The target is a hydrolase from Enterobacterales, or possibly one domain of it. Its binding site spans helices and loops, with a largely hydrophobic stretch flanked by charged side chains.

Target sequence: MSARRSAGEFWLEIDAGRHWIFLDIDGVLHRAENGSLEFMPVLDHVLTQCPQAGIILSTNWRIGVPREMVLSHFPAGIRERIAGLNPDLDGLVDNHVRYHECMAVVKRFGLQYYTFVDDTARLFPADCPALFLTQRHEGLNTLRAEALIARVNALNSHAHRSGG

The starting design is a three-helix minibinder of 65 residues: QTALKIFEKLRKRSSKEEVINHFKFLRDYFEKELEEMIKNNSDKKEVEKFREKFEEFDEMLKKLQ

Predicted starting complex, target first:
């Protein structure tokens, strides 16, 4: 893939056996683009209920922005769970740029368990099994968060049975 | 140049409002860094580099609004 512009940035160990949440911000941590981060406490709850989960940031908020400034939006407890920023991939032949950025990380580290939390379906293939879609105007509200917790925990249970 | 590259990446994957917010964030970041560099009497060449970045993002934001 000669179109790659960045390899991403990773500062914690990316354990292939851990569940990795690829996290968007707009339409996920707040409604639409309102910037409030109103669902940050909900994300904290998700991470508390899913101690095996780590975060890689897929959000456009990372583009052209230093790591420290992106991380400043997150409380220390959540920041400790954030291990990296997705690569910037551009010039691809289709509209699924977010999917390709996430999958580049999945392939690079051989990730076994992952979920793409995002509100923008058009950036992913129509039948993307890893996509956990939020409604843009609802975000990661409490009800949606319980669904995410259940999904993350169920994937771990399934993987256990398969024995890899 | 940098602002244009960022804009080209964002416009294919973000709403207009999200792009405006992003450039507000970038402009404010470089403005804050520039102010800190001036207070600390940083090298003039480095100060001017950051001033050019601030102006670049500020001008892009004006075009978007």

All structures and binding outcomes here come from computation, and none from experiment.

At the start, the binder's helix 1 lies along target Asn60, Ile63 and Gly64 and forms salt bridges with target Asp88 and Glu101. Helix 2 runs from the target's charged patch at Asp26, Glu33 and Arg136 to its hydrophobic Trp61, Val65, Pro66 and Met69. All mutations are in the binder.

## Mutant 1

Gln1Met/Tyr29Trp/Phe30Tyr/Phe50Tyr is predicted to strengthen binding over the starting design. In helix 2, Tyr29 rested on target Pro66 and Met69, whereas the larger Trp29 covers Glu68, Met69 and Ser72. Met1 gains contact with target Gly64, Tyr30 grazes target Pro66, and Tyr50 makes no lasting contact. Broader nonpolar coverage may explain the gain, though no single mutation can be credited. All four are carried forward.

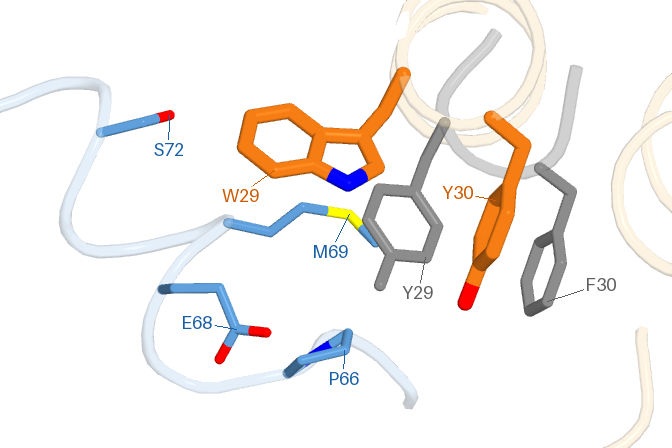
Tyr29Trp/Phe30Tyr, with old side chains in gray, new ones in orange, and target Pro66, Glu68, Met69 and Ser72 in blue. In every panel, a dashed line is a polar contact in that particular model; the text counts only contacts that most of the models share.

## Mutant 2

With Glu8Lys/His22Gln, predicted affinity falls far below that of mutant 1. Position 8, in helix 1, engages the target in neither form. In helix 2, Gln22 stays against target Trp61, but its hydrogen bond goes to the backbone of target Asn60 instead of Ile63. These small changes do not explain so large a loss.

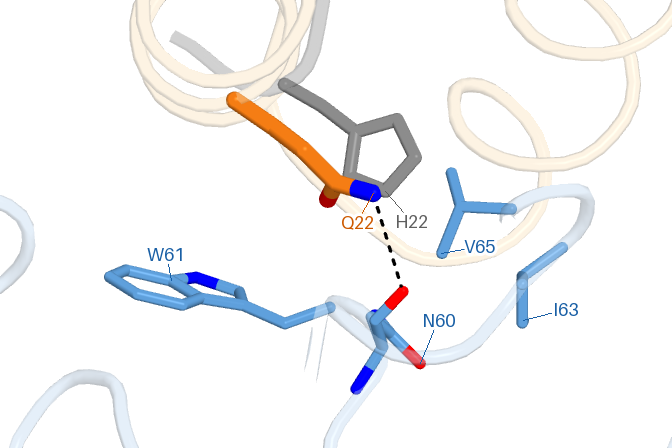
His22Gln beside target Asn60, Trp61 and Ile63.

## Mutant 3

Phe25Val/Leu26Ala is computed to be favorable. Both helix 2 side chains shrink: position 25 trades target His73 for Trp61 while keeping Met69, and Ala26 only brushes target Val65 and Met69. Binder Trp29 now reaches target Pro66, and Phe57 in helix 3 meets target Val65, suggesting that less bulk lets neighbors settle in. This becomes the best design so far.

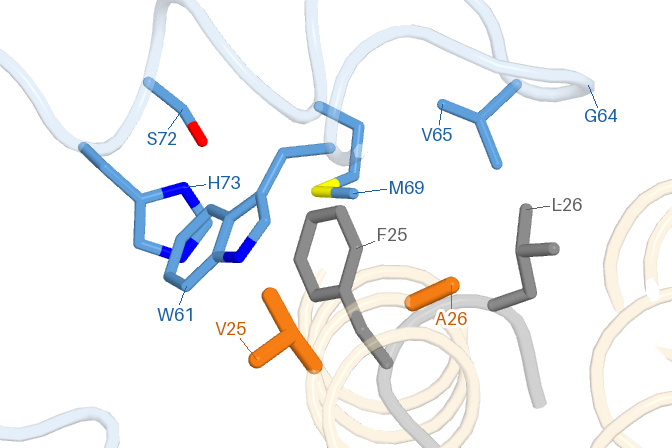
Phe25Val/Leu26Ala with target Trp61, Val65, Met69 and His73.

## Mutant 4

Arg13Met/His22Arg/Val25Met/Tyr30Phe is predicted to be strongly deleterious. In helix 1, uncharged Met13 retains nonpolar contacts but gives up arginine's salt bridges to target Asp88 and Glu101. Arg22 lacks histidine's hydrogen bond to the target backbone. Met25 adds target His73 and Phe30 leans on target Pro66, but the lost polar pairings may matter more.

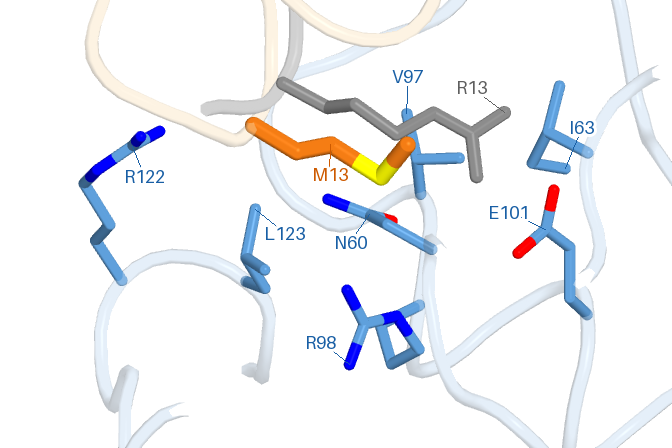
Arg13Met among target Asn60, Val97, Glu101 and Leu123.

## Mutant 5

Computed binding goes down sharply with Leu10Tyr/Arg13Met/Glu18Phe/His22Arg. Met13 again forfeits the salt bridges, and Phe18, early in helix 2, loses the one to target Arg136. New hydrogen bonds, from Tyr10 to the backbone of target Asn60 and from Arg22 to target His73, apparently do not compensate.

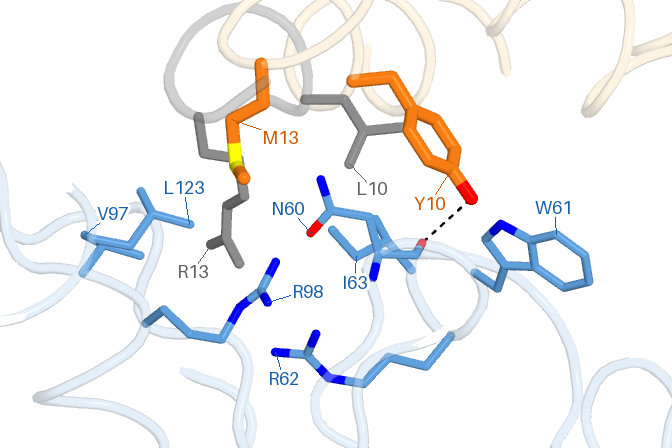
Arg13Met/Leu10Tyr near target Asn60, Ile63 and Leu123.

## Mutant 6

Phe7Lys/Leu10Tyr/Arg13Met/His22Arg is computed to be highly unfavorable. Position 7 stays off the interface, Tyr10 keeps leucine's partners, and Arg22 hydrogen-bonds to the target backbone at Asn60 and Ile63. Met13 has no salt bridges, and binder Lys9 loses its bridge to target Asp90. Arg13Met and His22Arg have now shared three large losses, so their effects cannot be separated.

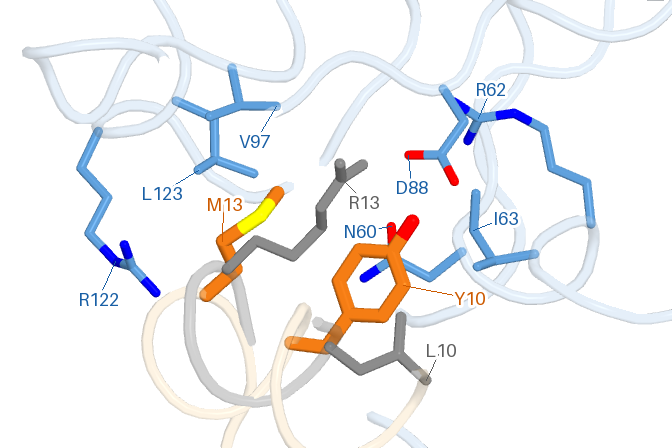
Arg13Met/Leu10Tyr with target Asn60, Ile63, Asp88 and Val97.

## Mutant 7

Lys9Glu/Glu17Lys/Glu18Tyr/His22Asn is predicted to weaken binding greatly. Lys9, in helix 1, paired with target Asp88 and Asp90; glutamate instead puts a negative charge beside Asp90, a plausible source of repulsion. The other mutations find polar partners: Lys17 pairs with target Glu33, Tyr18 hydrogen-bonds to target Asp119 and Arg136 in place of a salt bridge, and Asn22 bonds to target Trp61 instead of Ile63.

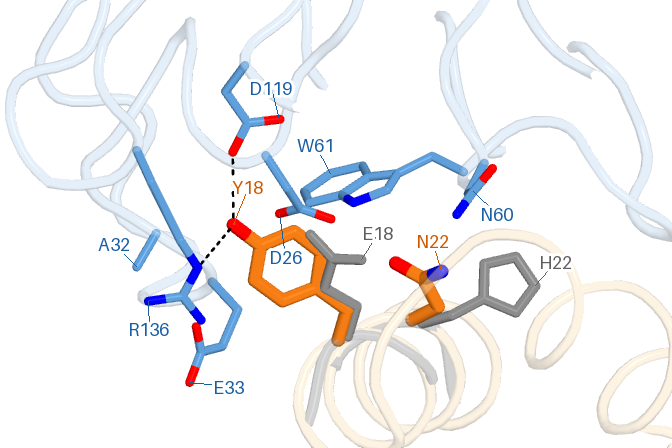
Glu18Tyr/His22Asn beside target Glu33, Trp61, Asp119 and Arg136.

## Mutant 8

With Leu10Val/His22Gln, predicted affinity rises above that of mutant 3. The smaller Val10 still touches target Asn60 and Ile63. Gln22 keeps target Trp61, moves its hydrogen bond from the Ile63 backbone to that of Asn60, and also nestles against Asn60. Binder Asn21 regains a hydrogen bond to the backbone of target Glu33.

His22Gln was also part of the large loss in mutant 2, so its effect may depend on its surroundings, which now include smaller residues at 10, 25 and 26. This is the new best design so far.

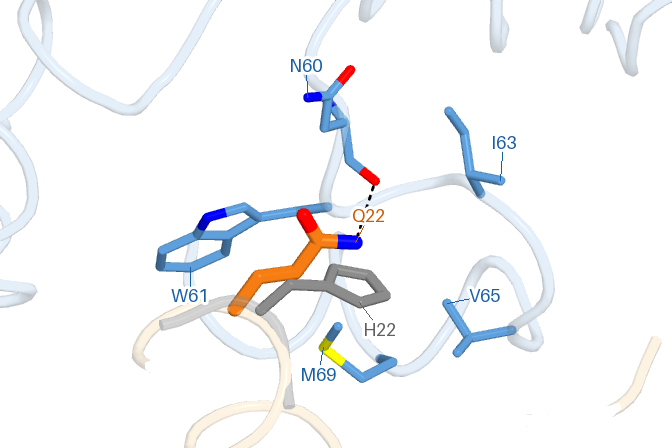
His22Gln with target Asn60, Trp61, Ile63 and Met69.

## Mutant 9

Met1Gln/Asn21Thr is predicted to be neutral. Met1 lay against target Ile63 and Gly64, while Gln1 only skims Gly64. Thr21 reproduces asparagine's hydrogen bond to the backbone of target Glu33, suggesting that either small polar side chain serves. Neither mutation is kept.

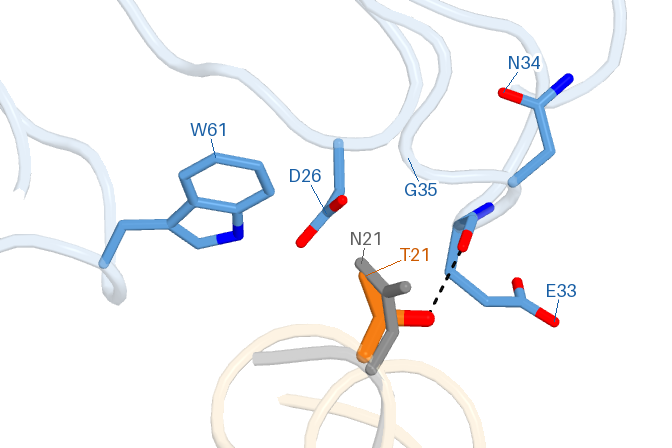
Asn21Thr next to target Glu33, Asn34 and Gly35.

## Mutant 10

For Met1Phe/Ile6Leu/Lys9Asn/Glu18Ile, computed binding goes down steeply. The binder cannot be placed reliably on the target, so its new contacts are unknown. Removing the charges that paired Lys9 with target Asp88 and Asp90, and Glu18 with target Arg136, is one possible cause.

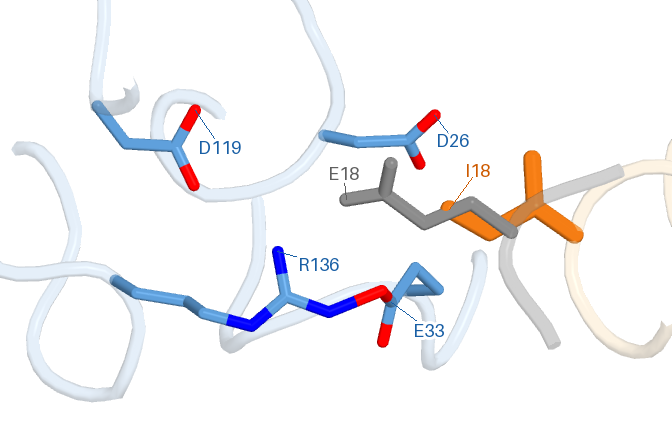
Glu18Ile with target Asp26, Glu33, Asp119 and Arg136.

## Mutant 11

Lys9Tyr/Glu18Lys leaves predicted affinity about where it was. Tyr9 gives up salt bridges but lies along the target's Asp88 to Asp90 loop, hydrogen-bonding to the Leu89 backbone. Lys18 pairs with target Asp119 instead of Arg136 and bonds to target Thr120. This mixed patch seems able to offer a partner to either charge. Mutant 8 remains the best design so far.

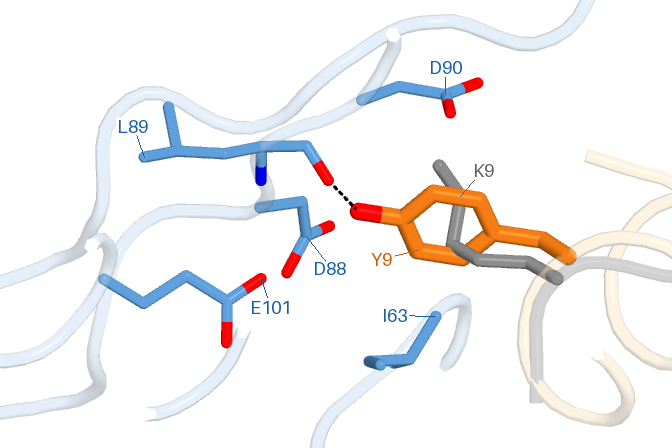
Lys9Tyr along target Asp88, Leu89 and Asp90.

## Mutant 12

Ser14Trp/Glu18His is predicted to be severely deleterious. Ser14, in the loop after helix 1, hydrogen-bonded to target Asn60; tryptophan bonds to target Asp26 and presses on Glu33, Asn60 and Trp61. His18 lacks the salt bridge to target Arg136. The binder shifts, perhaps to accommodate the bulk, and its Arg13 loses target Val97 and Glu101.

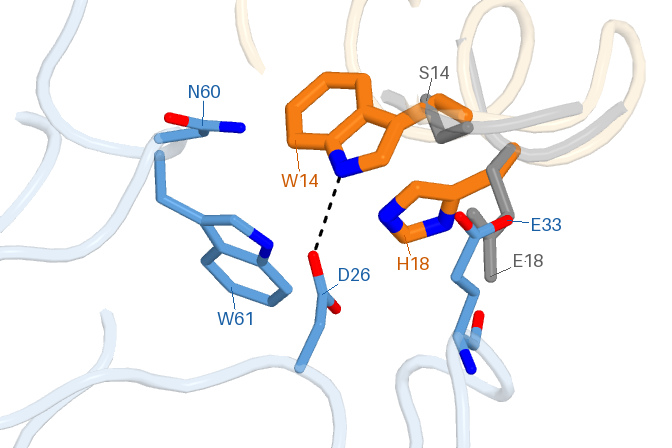
Glu18His/Ser14Trp near target Asp26, Glu33, Asn60 and Trp61, with the old binder overlaid on the new pose.

## Mutant 13

Predicted affinity falls a long way with Val10Met/Glu18Tyr. Met10 keeps target Ile63 but not Asn60, and Tyr18 leaves target Arg136 to hydrogen-bond with Asp26 and Trp61. The binder again changes position, drawing its Arg13 off target Val97 and Arg122. New local bonds may thus come at the expense of the overall fit.

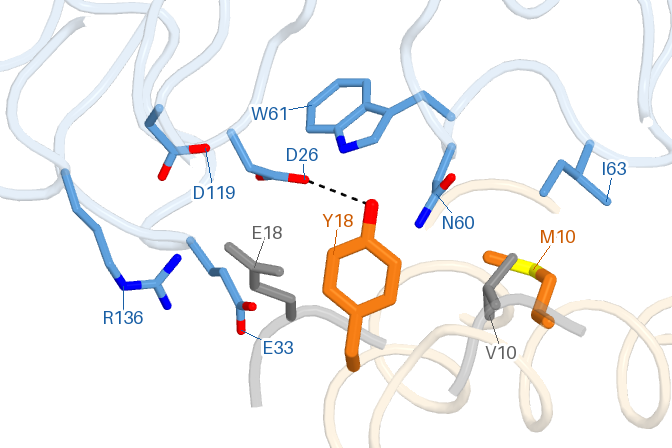
Glu18Tyr/Val10Met among target Asp26, Asn60, Trp61 and Ile63.

## Mutant 14

Ile6Leu/Val25Met is computed to be unfavorable. In helix 1, position 6 switches from target Gly64 to Ile63. Met25 holds target Trp61 but loses Met69, and binder Asn21 loses its hydrogen bond to target Glu33. Both replacements remain hydrophobic, so shape is the likelier problem.

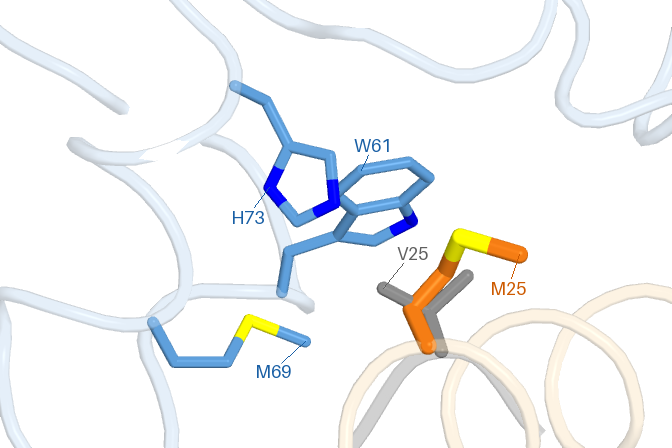
Val25Met facing target Trp61, Met69 and His73.

## Mutant 15

Computed binding is essentially unchanged by Lys12Asp/Val25Ser. Lys12, in helix 1, hardly reached target Arg122, whereas Asp12 bonds to it through its own backbone. Ser25 keeps target Trp61 and gains a hydrogen bond to His73, which may offset losing Met69. The pair is not carried forward.

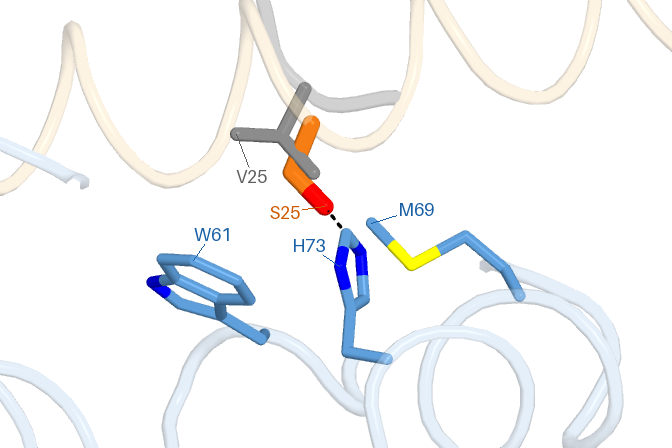
Val25Ser beside target Trp61, Met69 and His73.

## Mutant 16

Arg13Gln/Glu17His is predicted to be neutral and is not kept. Gln13 loses the salt bridges but hydrogen-bonds to target Asn60 and retains Val97 and Arg122, while His17 adds a hydrogen bond to target Glu33. Arginine also sat near the target's positive Arg62 and Arg98, so its charge may bring a cost as well as a benefit.

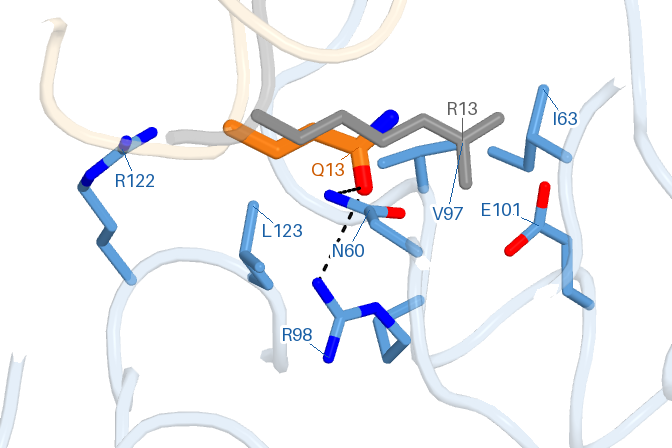
Arg13Gln among target Asn60, Val97, Arg98 and Arg122.

## Mutant 17

With Arg13Asn/Ser14Lys, predicted affinity holds roughly steady, and mutant 8 stays in place. Asn13 hydrogen-bonds to target Arg122 and touches Leu123. Lys14 exchanges serine's bond to target Asn60 for a salt bridge to Asp119 and a hydrogen bond to Thr120. Lost charge at position 13 therefore seems insufficient by itself to explain the Arg13Met mutants.

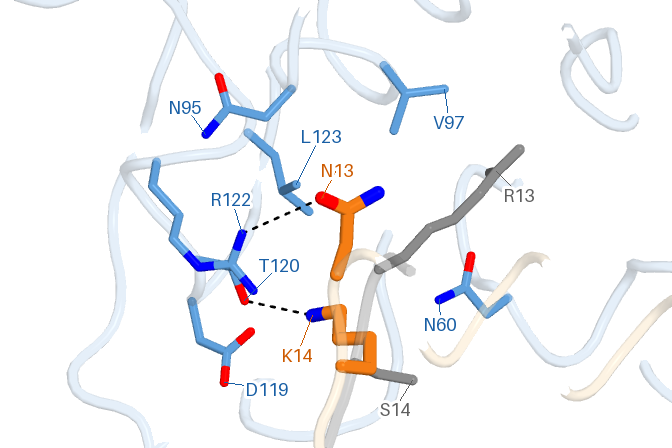
Arg13Asn/Ser14Lys with target Asp119, Thr120, Arg122 and Leu123.

## Mutant 18

Glu18Lys/Trp29Glu is predicted to weaken binding. Lys18 again swaps target Arg136 for Asp119. Glu29 keeps target Met69 and reaches Ser72 and His73, but abandons Pro66 and Glu68; binder Val25 and Phe57 also lose hydrophobic contacts. Since mutant 11 tolerated Lys18, suspicion falls on losing the aromatic ring, although that change is not tested alone.

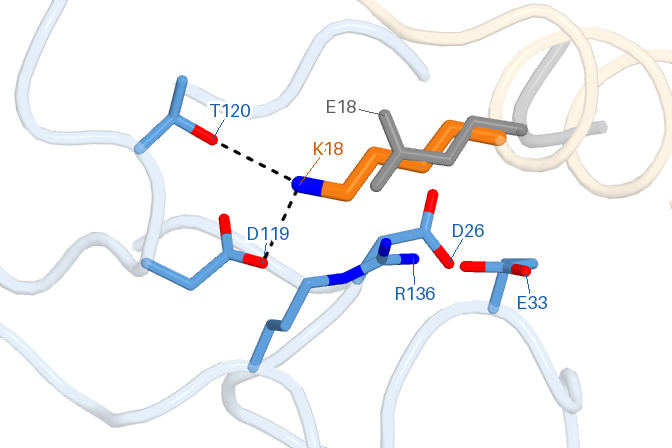
Glu18Lys near target Asp26, Asp119, Thr120 and Arg136.

## Mutant 19

Glu17Lys/Glu35Lys makes little difference to computed binding and is not adopted. Position 17 rests against target Glu33 with either charge, and position 35, farther along helix 2, has no stable partner before or after.

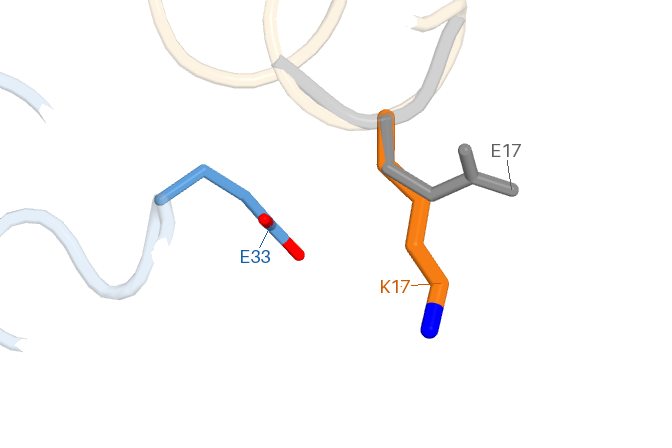
Glu17Lys beside target Glu33.

## What the predictions favor

The overall best is mutant 8, whose predicted binding is far stronger than the starting design's. It carries Gln1Met/Leu10Val/His22Gln/Phe25Val/Leu26Ala/Tyr29Trp/Phe30Tyr/Phe50Tyr.

Final sequence: MTALKIFEKVRKRSSKEEVINQFKVARDWYEKELEEMIKNNSDKKEVEKYREKFEEFDEMLKKLQ

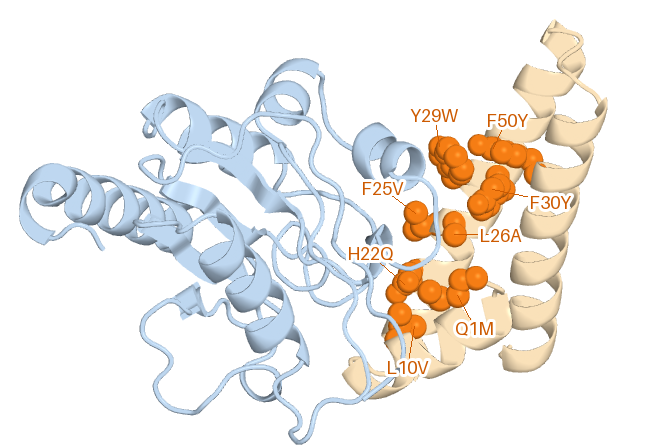
The final complex, with the target in pale blue, the binder in pale orange, and side chains that differ from the start as orange spheres.

Because mutations always came in groups, preferences at single positions are inferences. Over the target's hydrophobic stretch, the predictions favor a broad aromatic at binder position 29 and small residues at 25 and 26, with Phe57 reaching target Val65. Around target Asn60, Trp61 and Ile63, they favor compact Val10 together with hydrogen-bonding Gln22.

On the charged flanks, they favor side chains that find a polar partner: lysine or tyrosine at binder position 9; arginine, glutamine or asparagine at 13; serine or lysine at 14; glutamate or possibly lysine at 18; and asparagine or threonine at 21. Position 17 appears tolerant.

The predictions argue against an acid at binder position 9 or 29, tryptophan at 14, a ring or nonpolar side chain at 18, methionine at 25, residues larger than the original leucine or as long as methionine at 10, and Met13 combined with Arg22.